# Nanobody variants against a Vibrio DUF4019 domain-containing protein

Target sequence: MLNEQTATRLDVQQNDSLQWLKIVDLQHYQQSWEKASDYFQSQISQSDWVDAVSAVRSSIGELVSRDITMSKPVTPLSDAPEGEYNQCQYKSTFSQGEFIETVTLLKENGDWKVVGYFVK

Starting nanobody, numbered sequentially like the target: QVQLQESGGGLVQPGGSLRLSCAASGSTISDNQVGWYRQAPGKQREPVAISFTEDKTAYAEPVKGRFTISRDNAQNKVYLQMNSLKPEDTAVYYCWLLGSEPSRLSWGQGTQVTVSS

The two are predicted to dock like this:
């Protein structure tokens, strides 16, 4: 049924987002770049990514809990490749406070891959 | 293209104060994480302060209680108020901006801060 197919596709996107976030949670930042989309890799070097994400994550401390609050298709910025994009948001508690985590995914060659990660 | 321009560096005596400013163009700071890094001679670049929102900030341990990051979203500027300066604070200070869609990191050209008697 359409609801079951839709829920299954959304579950896959949420799983891909969470799997990638687990790499970040383990502080395997080089690996998080390697597992991201080709588009992501073209827009930020591995060394710049490691510097940026480690600064962000070290400043907010260790993850305590993470609860998904949104998962929906989004329209990319005008300079982004055409394709299917999805955005997952989480309300997350770290040792230094509560933050909103946003993971943006692009469907590349049939697989959902990260193109952006944002904490506020 | 995002451009970041720092200003406000200079020579100051220990115990003095400086206020760094960073003007951004090509993107709005309200939609992005912004902050300051510094690099002392012969050392690796290190984070100093991060602003997630006007009210949500983080600081490196050596500067806590002495430095304050702030932002003016309307003027698209980021500031670093540096009080009780020490010789160890001598470095080039860089403004940075991390975009979210896609993740893109932009750096300024840097501004020199020298703390010596």
């Amino acid at each position: 049924m359409l609801n079951e197919q839709t829920a299954t596709r959304l579950d896959v996107q949420q799983n891909d987002s969470l799997q990638w976030l687990k790499i970040v949670d383990l502080q395997h930042y080089q690996q998080s770049w390697e597992k991201a989309s080709d588009y992501f890799q073209s827009q930020i070097s591995q060394s710049d990514w490691v510097d940026a994400v480690s600064a962000v994550r070290s400043s907010i401390g260790e993850l305590v809990s993470r609860d998904i609050t949104m998962s929906k298709p989004v329209t990319p910025l005008s300079d982004a490749p055409e394709g299917e994009y999805n955005q997952c948001q989480y309300k997350s508690t770290f040792s230094q406070g509560e933050f909103i985590e946003t993971v943006t995914l692009l469907k590349e060659n049939g697989d959902w891959k990260v193109v952006g990660y944002f904490v506020k | 293209q995002v451009q970041l321009q720092e200003s406000g560096g200079g020579l100051v005596q220990p115990g003095g104060s400086l206020r760094l400013s960073c003007a951004a163009s090509g993107s709005t700071i309200s939609d992005n994480q912004v902050g300051w890094y510094r690099q002392a001679p012969g050392k690796q670049r290190e984070p100093v302060a991060i602003s997630f929102t006007e009210d949500k900030t983080a600081y490196a341990e050596p500067v806590k209680g002495r430095f304050t990051i702030s932002r003016d979203n309307a003027q698209n500027k980021v500031y670093l108020q540096m009080n009780s300066l020490k010789p160890e604070d001598t470095a080039v200070y860089y403004c940075w901006l991390l975009g979210s869609e896609p993740s893109r990191l932009s750096w300024g050209q840097g501004t020199q801060v020298t703390v010596s008697s």

All structures and effects on binding here were computed predictions, and none was measured.

## CDR3 and the edge of CDR2

I flagged phenylalanine in place of Ser100, glycine in place of Pro102 and tyrosine in place of Arg104 as probably far looser than the starting design. No reliable pose emerged. Originally, Ser100 had rested on target Phe118, Pro102 on target Tyr39 and Gln43, and Arg104 had paired with target Asp79. No single replacement could be blamed.

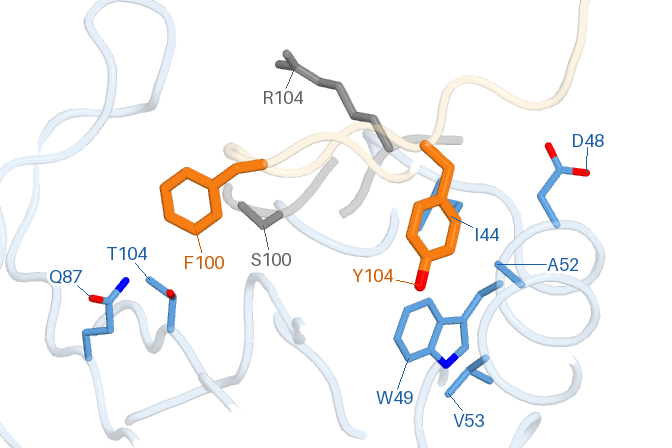
Tyr104 and Phe100 overlaid on the starting pose near target Trp49 and Gln87, with old side chains gray, new ones orange and target residues blue. The close-ups each come from a single predicted structure, whose polar contacts are dashed; only those that persist from model to model count as bonds in the text.

I called valine in place of Asp31, methionine in place of Lys56 and asparagine in place of Ala58 a heavy loser for predicted binding. Asn58 gained a hydrogen bond to target Ser59, but Met56 lacked lysine's bond to the target Glu98 backbone. Binder Tyr37 also lost its bond to target Asp51, suggesting a wider shift.

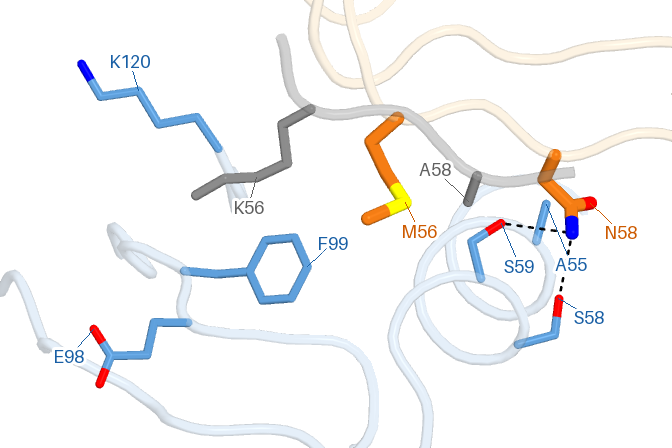
Met56 and Asn58 near target Ser59, Glu98 and Phe99.

## The far end of CDR3

With asparagine in place of Ser103, predicted recognition was about equal to that of the working design, still the starting sequence. Asparagine kept serine's contacts with target Phe40, Trp49 and the Tyr117 backbone, and losing a backbone hydrogen bond with target Val115 had no evident cost.

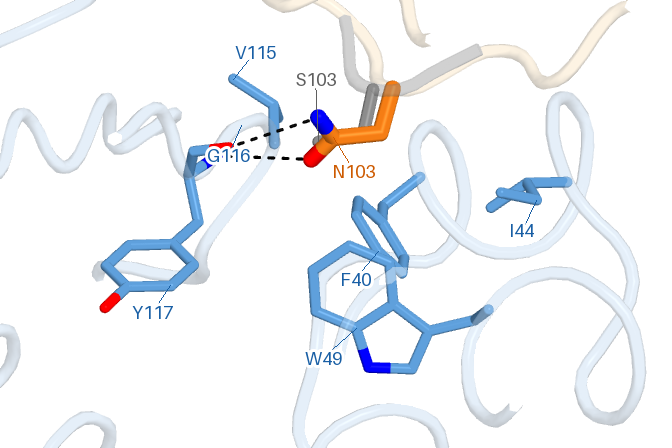
Asn103 near target Phe40, Trp49 and Tyr117.

Glycine in place of Leu105 was flagged as probably looser. Leucine had lain against Asp48 and Ala52 on a target helix, whereas glycine only grazed target Ile44. Removing that nonpolar cover plausibly explained the drop.

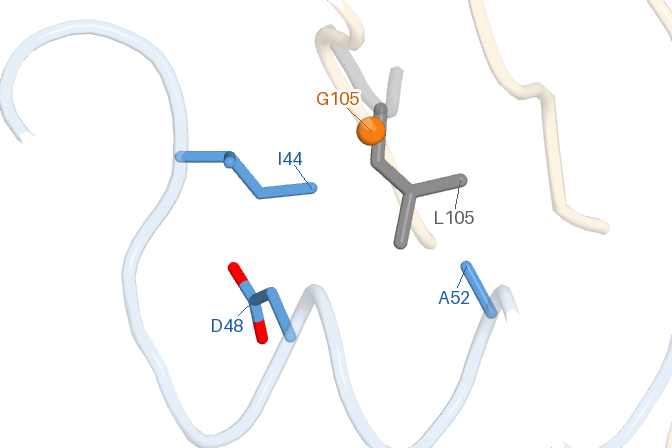
Gly105 near target Ile44, Asp48 and Ala52.

I rated phenylalanine in place of Pro102 neutral for predicted binding. The ring kept target Tyr39, left Gln43 and reached Pro76, Tyr85 and Val115, among others. Meanwhile binder Leu98 lost target Ala52, so gains and losses may have cancelled.

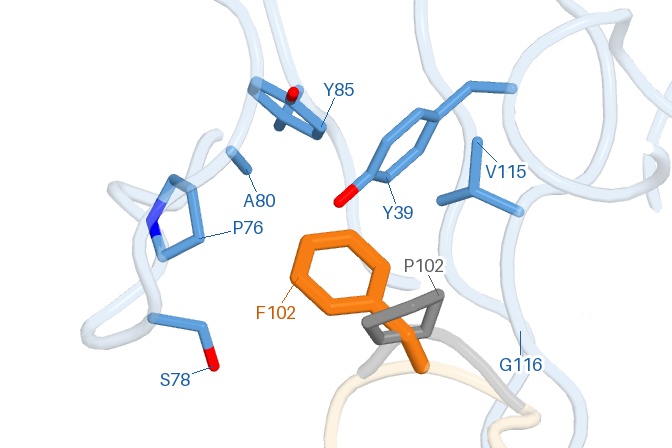
Phe102 near target Tyr39, Pro76 and Tyr85.

## CDR1 and the patch around binder Phe52

With leucine in place of Asp31, isoleucine in place of Phe52 and leucine in place of Glu101, modelled recognition was poorer. Ile52 kept target Phe99, Val119 and Lys120 but no longer reached Val56 and Ile60. Leu101 could not make glutamate's hydrogen bonds to target Gln87 and Thr104. Either loss could have contributed.

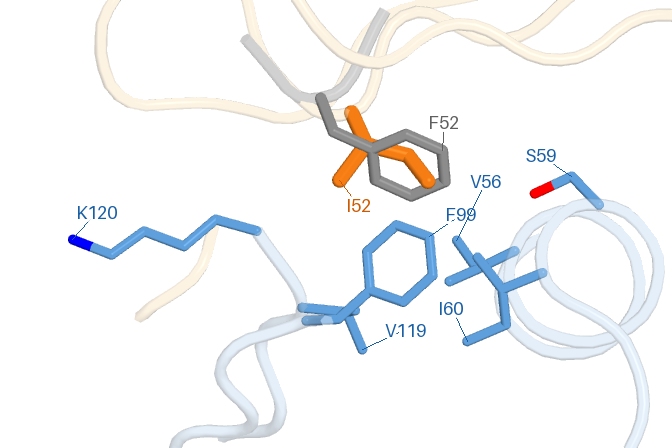
Ile52 near target Val56, Ile60 and Phe99.

I flagged asparagine in place of Asp31 as probably indistinguishable from the working design. Both side chains only brushed target Phe118, so the negative charge seemed dispensable.

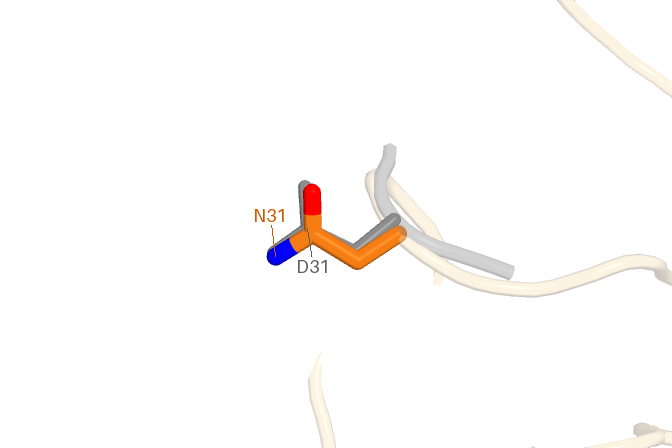
Asn31, with no target residue near enough to draw.

Arginine in place of Asp31 also earned a neutral call for predicted binding. Even with its charge reversed, this position stayed at the fringe of target Phe118.

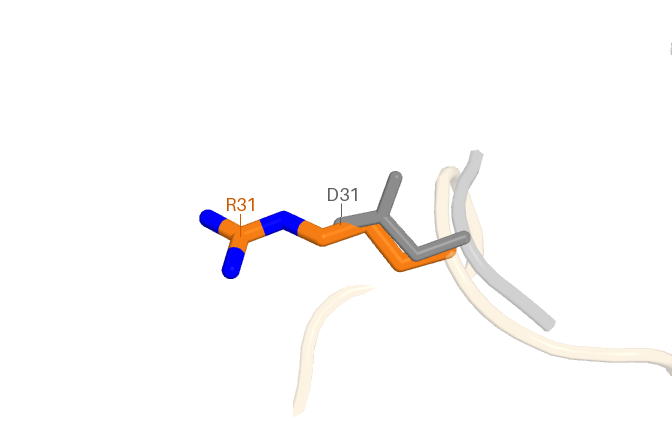
Arg31, with no target residue close enough to show.

In the variant with methionine in place of Phe52, glutamine in place of Glu101 and arginine in place of Ser103, predicted recognition was far poorer. The pose was too uncertain to read. Long, charged arginine might have fitted badly against target Phe40 and Trp49, but the other replacements also altered interface residues.

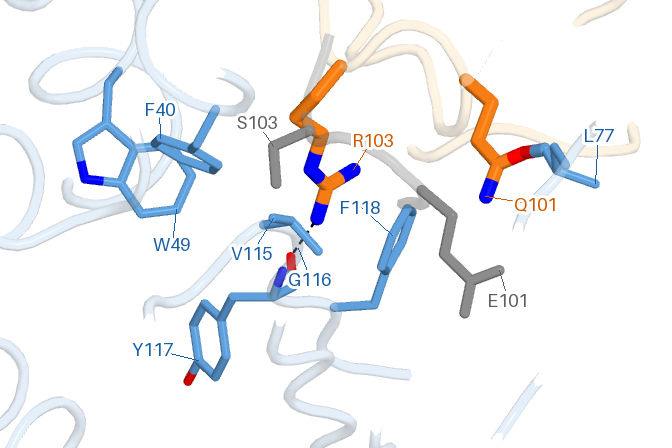
Arg103 and Gln101 near target Phe40, Trp49 and Leu77.

## Around target Phe118 and the neighbouring helices

I flagged glycine in place of Ala58, with asparagine in place of both Ser100 and Ser103, as probably tighter, and this became the working design. Gly58 eased away from target Ser59, Asn100 stayed on target Phe118, and Asn103 sat as it had alone. Binder Arg45 gained a salt bridge with target Asp51. Since Asn103 alone had been neutral, the benefit presumably involved the other replacements or the combination.

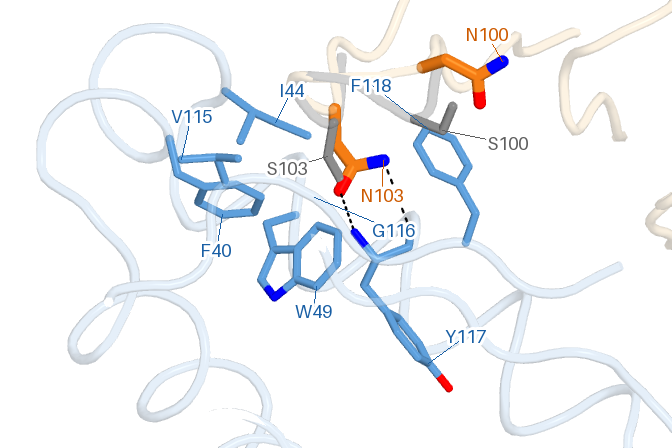
Asn103 and Asn100 near target Phe40, Trp49 and Phe118.

I called phenylalanine in place of Trp96, with tyrosine in place of both Glu101 and Asn103, a loser for predicted binding. Phe96 lost tryptophan's light touch on target Ala55. Tyr101 traded hydrogen bonds to target Gln87 and Thr104 for one to the Thr75 backbone, and both tyrosines touched more of the target. The contacts did not readily explain the decline.

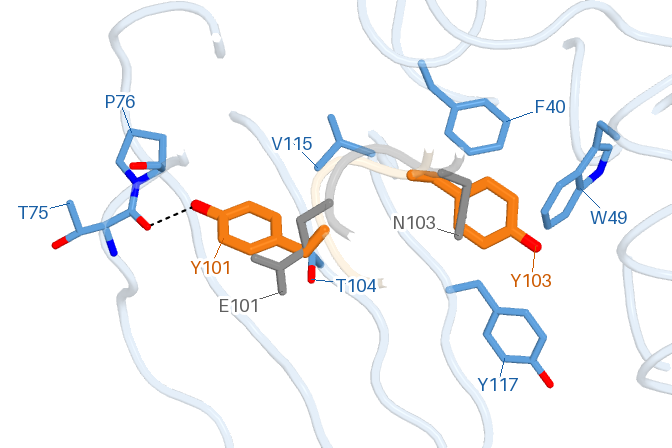
Tyr103 and Tyr101 near target Phe40, Trp49 and Pro76.

With tyrosine in place of Leu98, modelled recognition was greatly improved, and I carried the replacement forward. Leucine had rested on target Ala52 alone, while tyrosine also reached Ile44 and Phe118. The ring probably filled a nonpolar gap between helix and strand. The gain came even though binder Glu101 lost its hydrogen bonds to target Gln87 and Thr104.

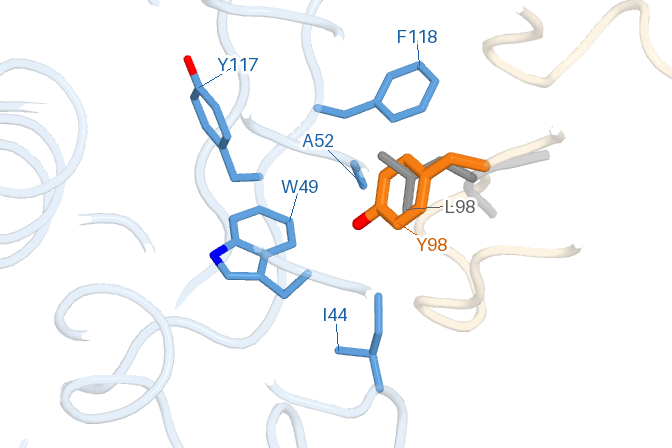
Tyr98 near target Ile44, Ala52 and Phe118.

Glycine in place of Asp31 was flagged as probably indistinguishable from the new working design. Contact with target Phe118 remained marginal, again suggesting that this side chain contributed little.

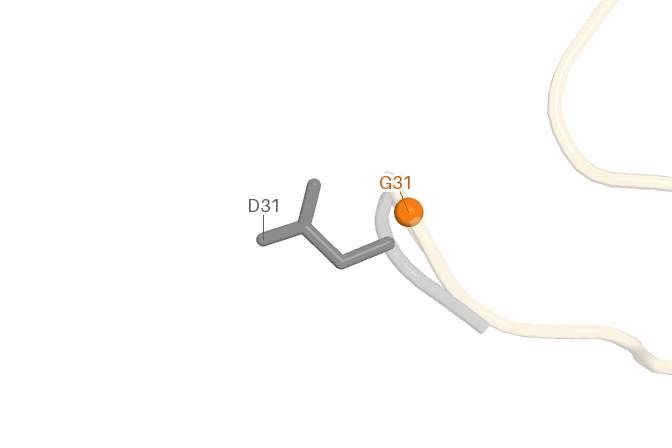
Gly31, with no target residue within drawing range.

I judged proline in place of Tyr98 a severe loser for predicted binding. No dependable pose was found. Proline removed the ring spanning target Ile44, Ala52 and Phe118, and its constrained backbone may also have distorted CDR3.

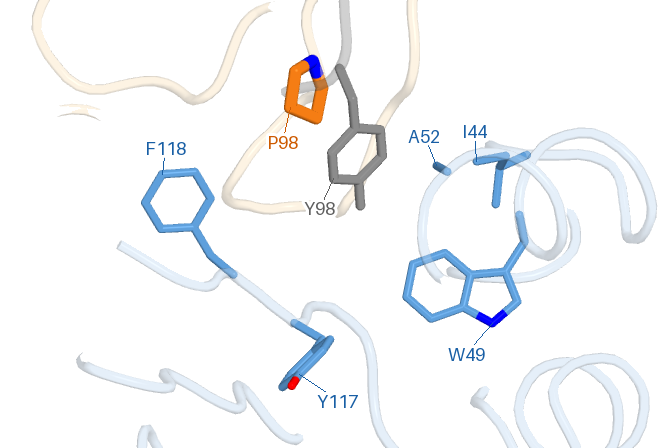
Pro98 near target Ile44, Ala52 and Phe118.

With phenylalanine in place of Leu105, predicted recognition was much poorer. The ring kept target Asp48 and Ala52 and added Ile44, so the contacts gave no clear reason. Alongside the glycine variant, this suggested a site suited to a medium-sized aliphatic side chain.

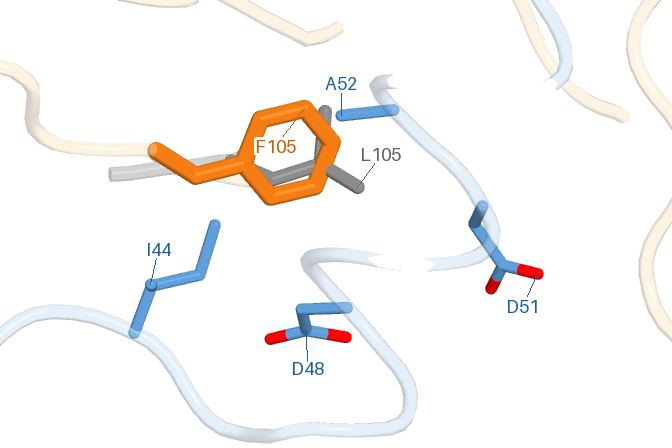
Phe105 near target Ile44, Asp48 and Ala52.

## CDR1 and CDR2 along the target's last strand

I flagged leucine in place of both Ile29 and Gln33, with isoleucine in place of Pro102, as probably far looser. Position 29 stayed off the target, and Ile102 met target Tyr39 where proline had skimmed Gln43. Leu33 still lay on target Phe118 but could not make glutamine's hydrogen bond to the target Val119 backbone, one possible cause.

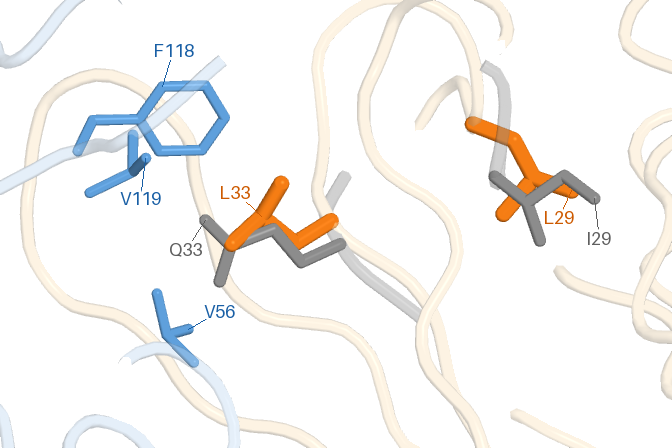
Leu33 and Leu29, shown with target Val56, Phe118 and Val119.

I called asparagine in place of Phe52, histidine in place of Tyr59 and glutamate in place of Gly99 a major loser for predicted binding. Polar Asn52 touched only target Lys120, abandoning the hydrophobic patch of Val56, Ile60, Phe99 and Val119. Binder positions 59 and 99 had little contact before or after, though binder Tyr98 lost target Phe118.

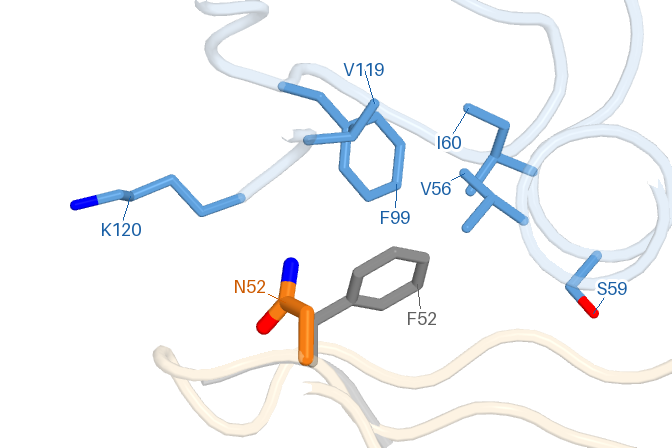
Asn52 near target Val56, Ile60, Phe99 and Lys120.

With alanine in place of Phe52, threonine in place of Glu54 and phenylalanine in place of Tyr59, modelled recognition was far poorer. Ala52 likewise reached only target Lys120. Thr54 stayed peripheral, and Phe59 gained a backbone hydrogen bond with target Ser59. The vacated patch seemed the likeliest cause, although position 52 was never changed alone.

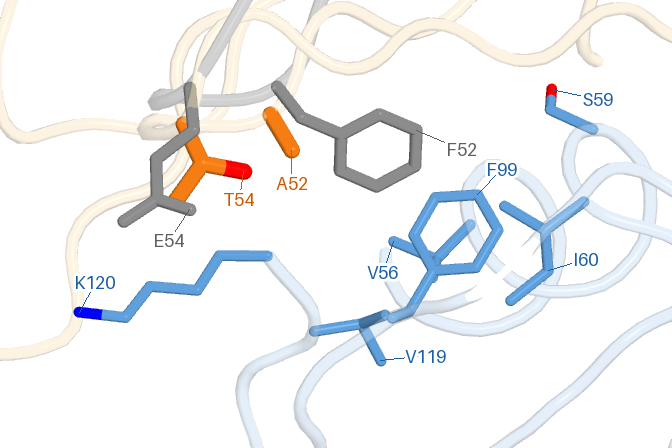
Ala52 and Thr54 near target Phe99, Val119 and Lys120.

Valine in place of Gln33 was flagged as probably looser. Like leucine, it kept target Phe118 but lost the hydrogen bond to the Val119 backbone. This single replacement supported the inference that glutamine's amide mattered at the strand's edge.

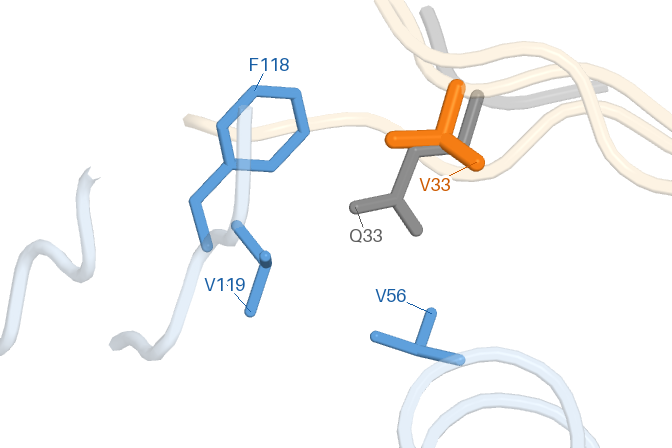
Val33 near target Val56, Phe118 and Val119.

## The whole interface

The best design carried glycine in place of Ala58, tyrosine in place of Leu98, and asparagine in place of Ser100 and Ser103. It had a confidently modelled interface and was predicted to bind far better than the start.

Final nanobody: QVQLQESGGGLVQPGGSLRLSCAASGSTISDNQVGWYRQAPGKQREPVAISFTEDKTGYAEPVKGRFTISRDNAQNKVYLQMNSLKPEDTAVYYCWLYGNEPNRLSWGQGTQVTVSS

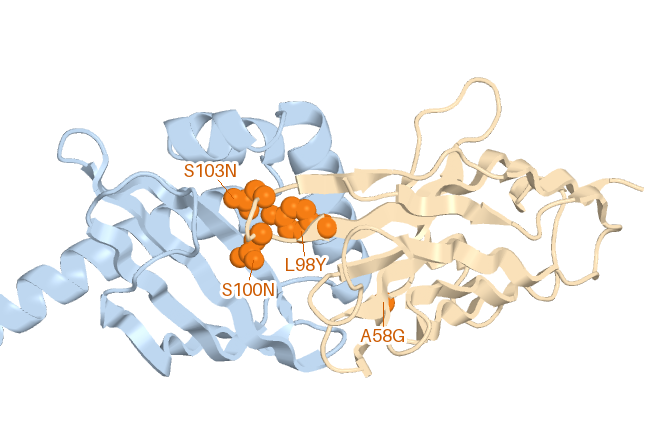
The final complex, with the target pale blue, the binder pale orange and side chains that differ from the start as orange spheres.

The predictions favored a binder that covered the nonpolar surface between the target's helices and last strand. The clearest gain came from tyrosine at binder position 98, bridging target Ile44, Ala52 and Phe118. They also favored glutamine at 33 for the target Val119 backbone, leucine at 105 against target Asp48 and Ala52, and, on evidence from combined replacements, phenylalanine at 52 over target Val56, Ile60, Phe99 and Val119. Small polar residues suited binder positions 100 and 103, while 31 tolerated varied sizes and charges.

The predictions argued against proline at 98, glycine or phenylalanine at 105 and aliphatic residues at 33. Less certainly, they disfavored losing the ring at 52 or adding bulk at 103. Extra contacts alone did not ensure better predicted binding.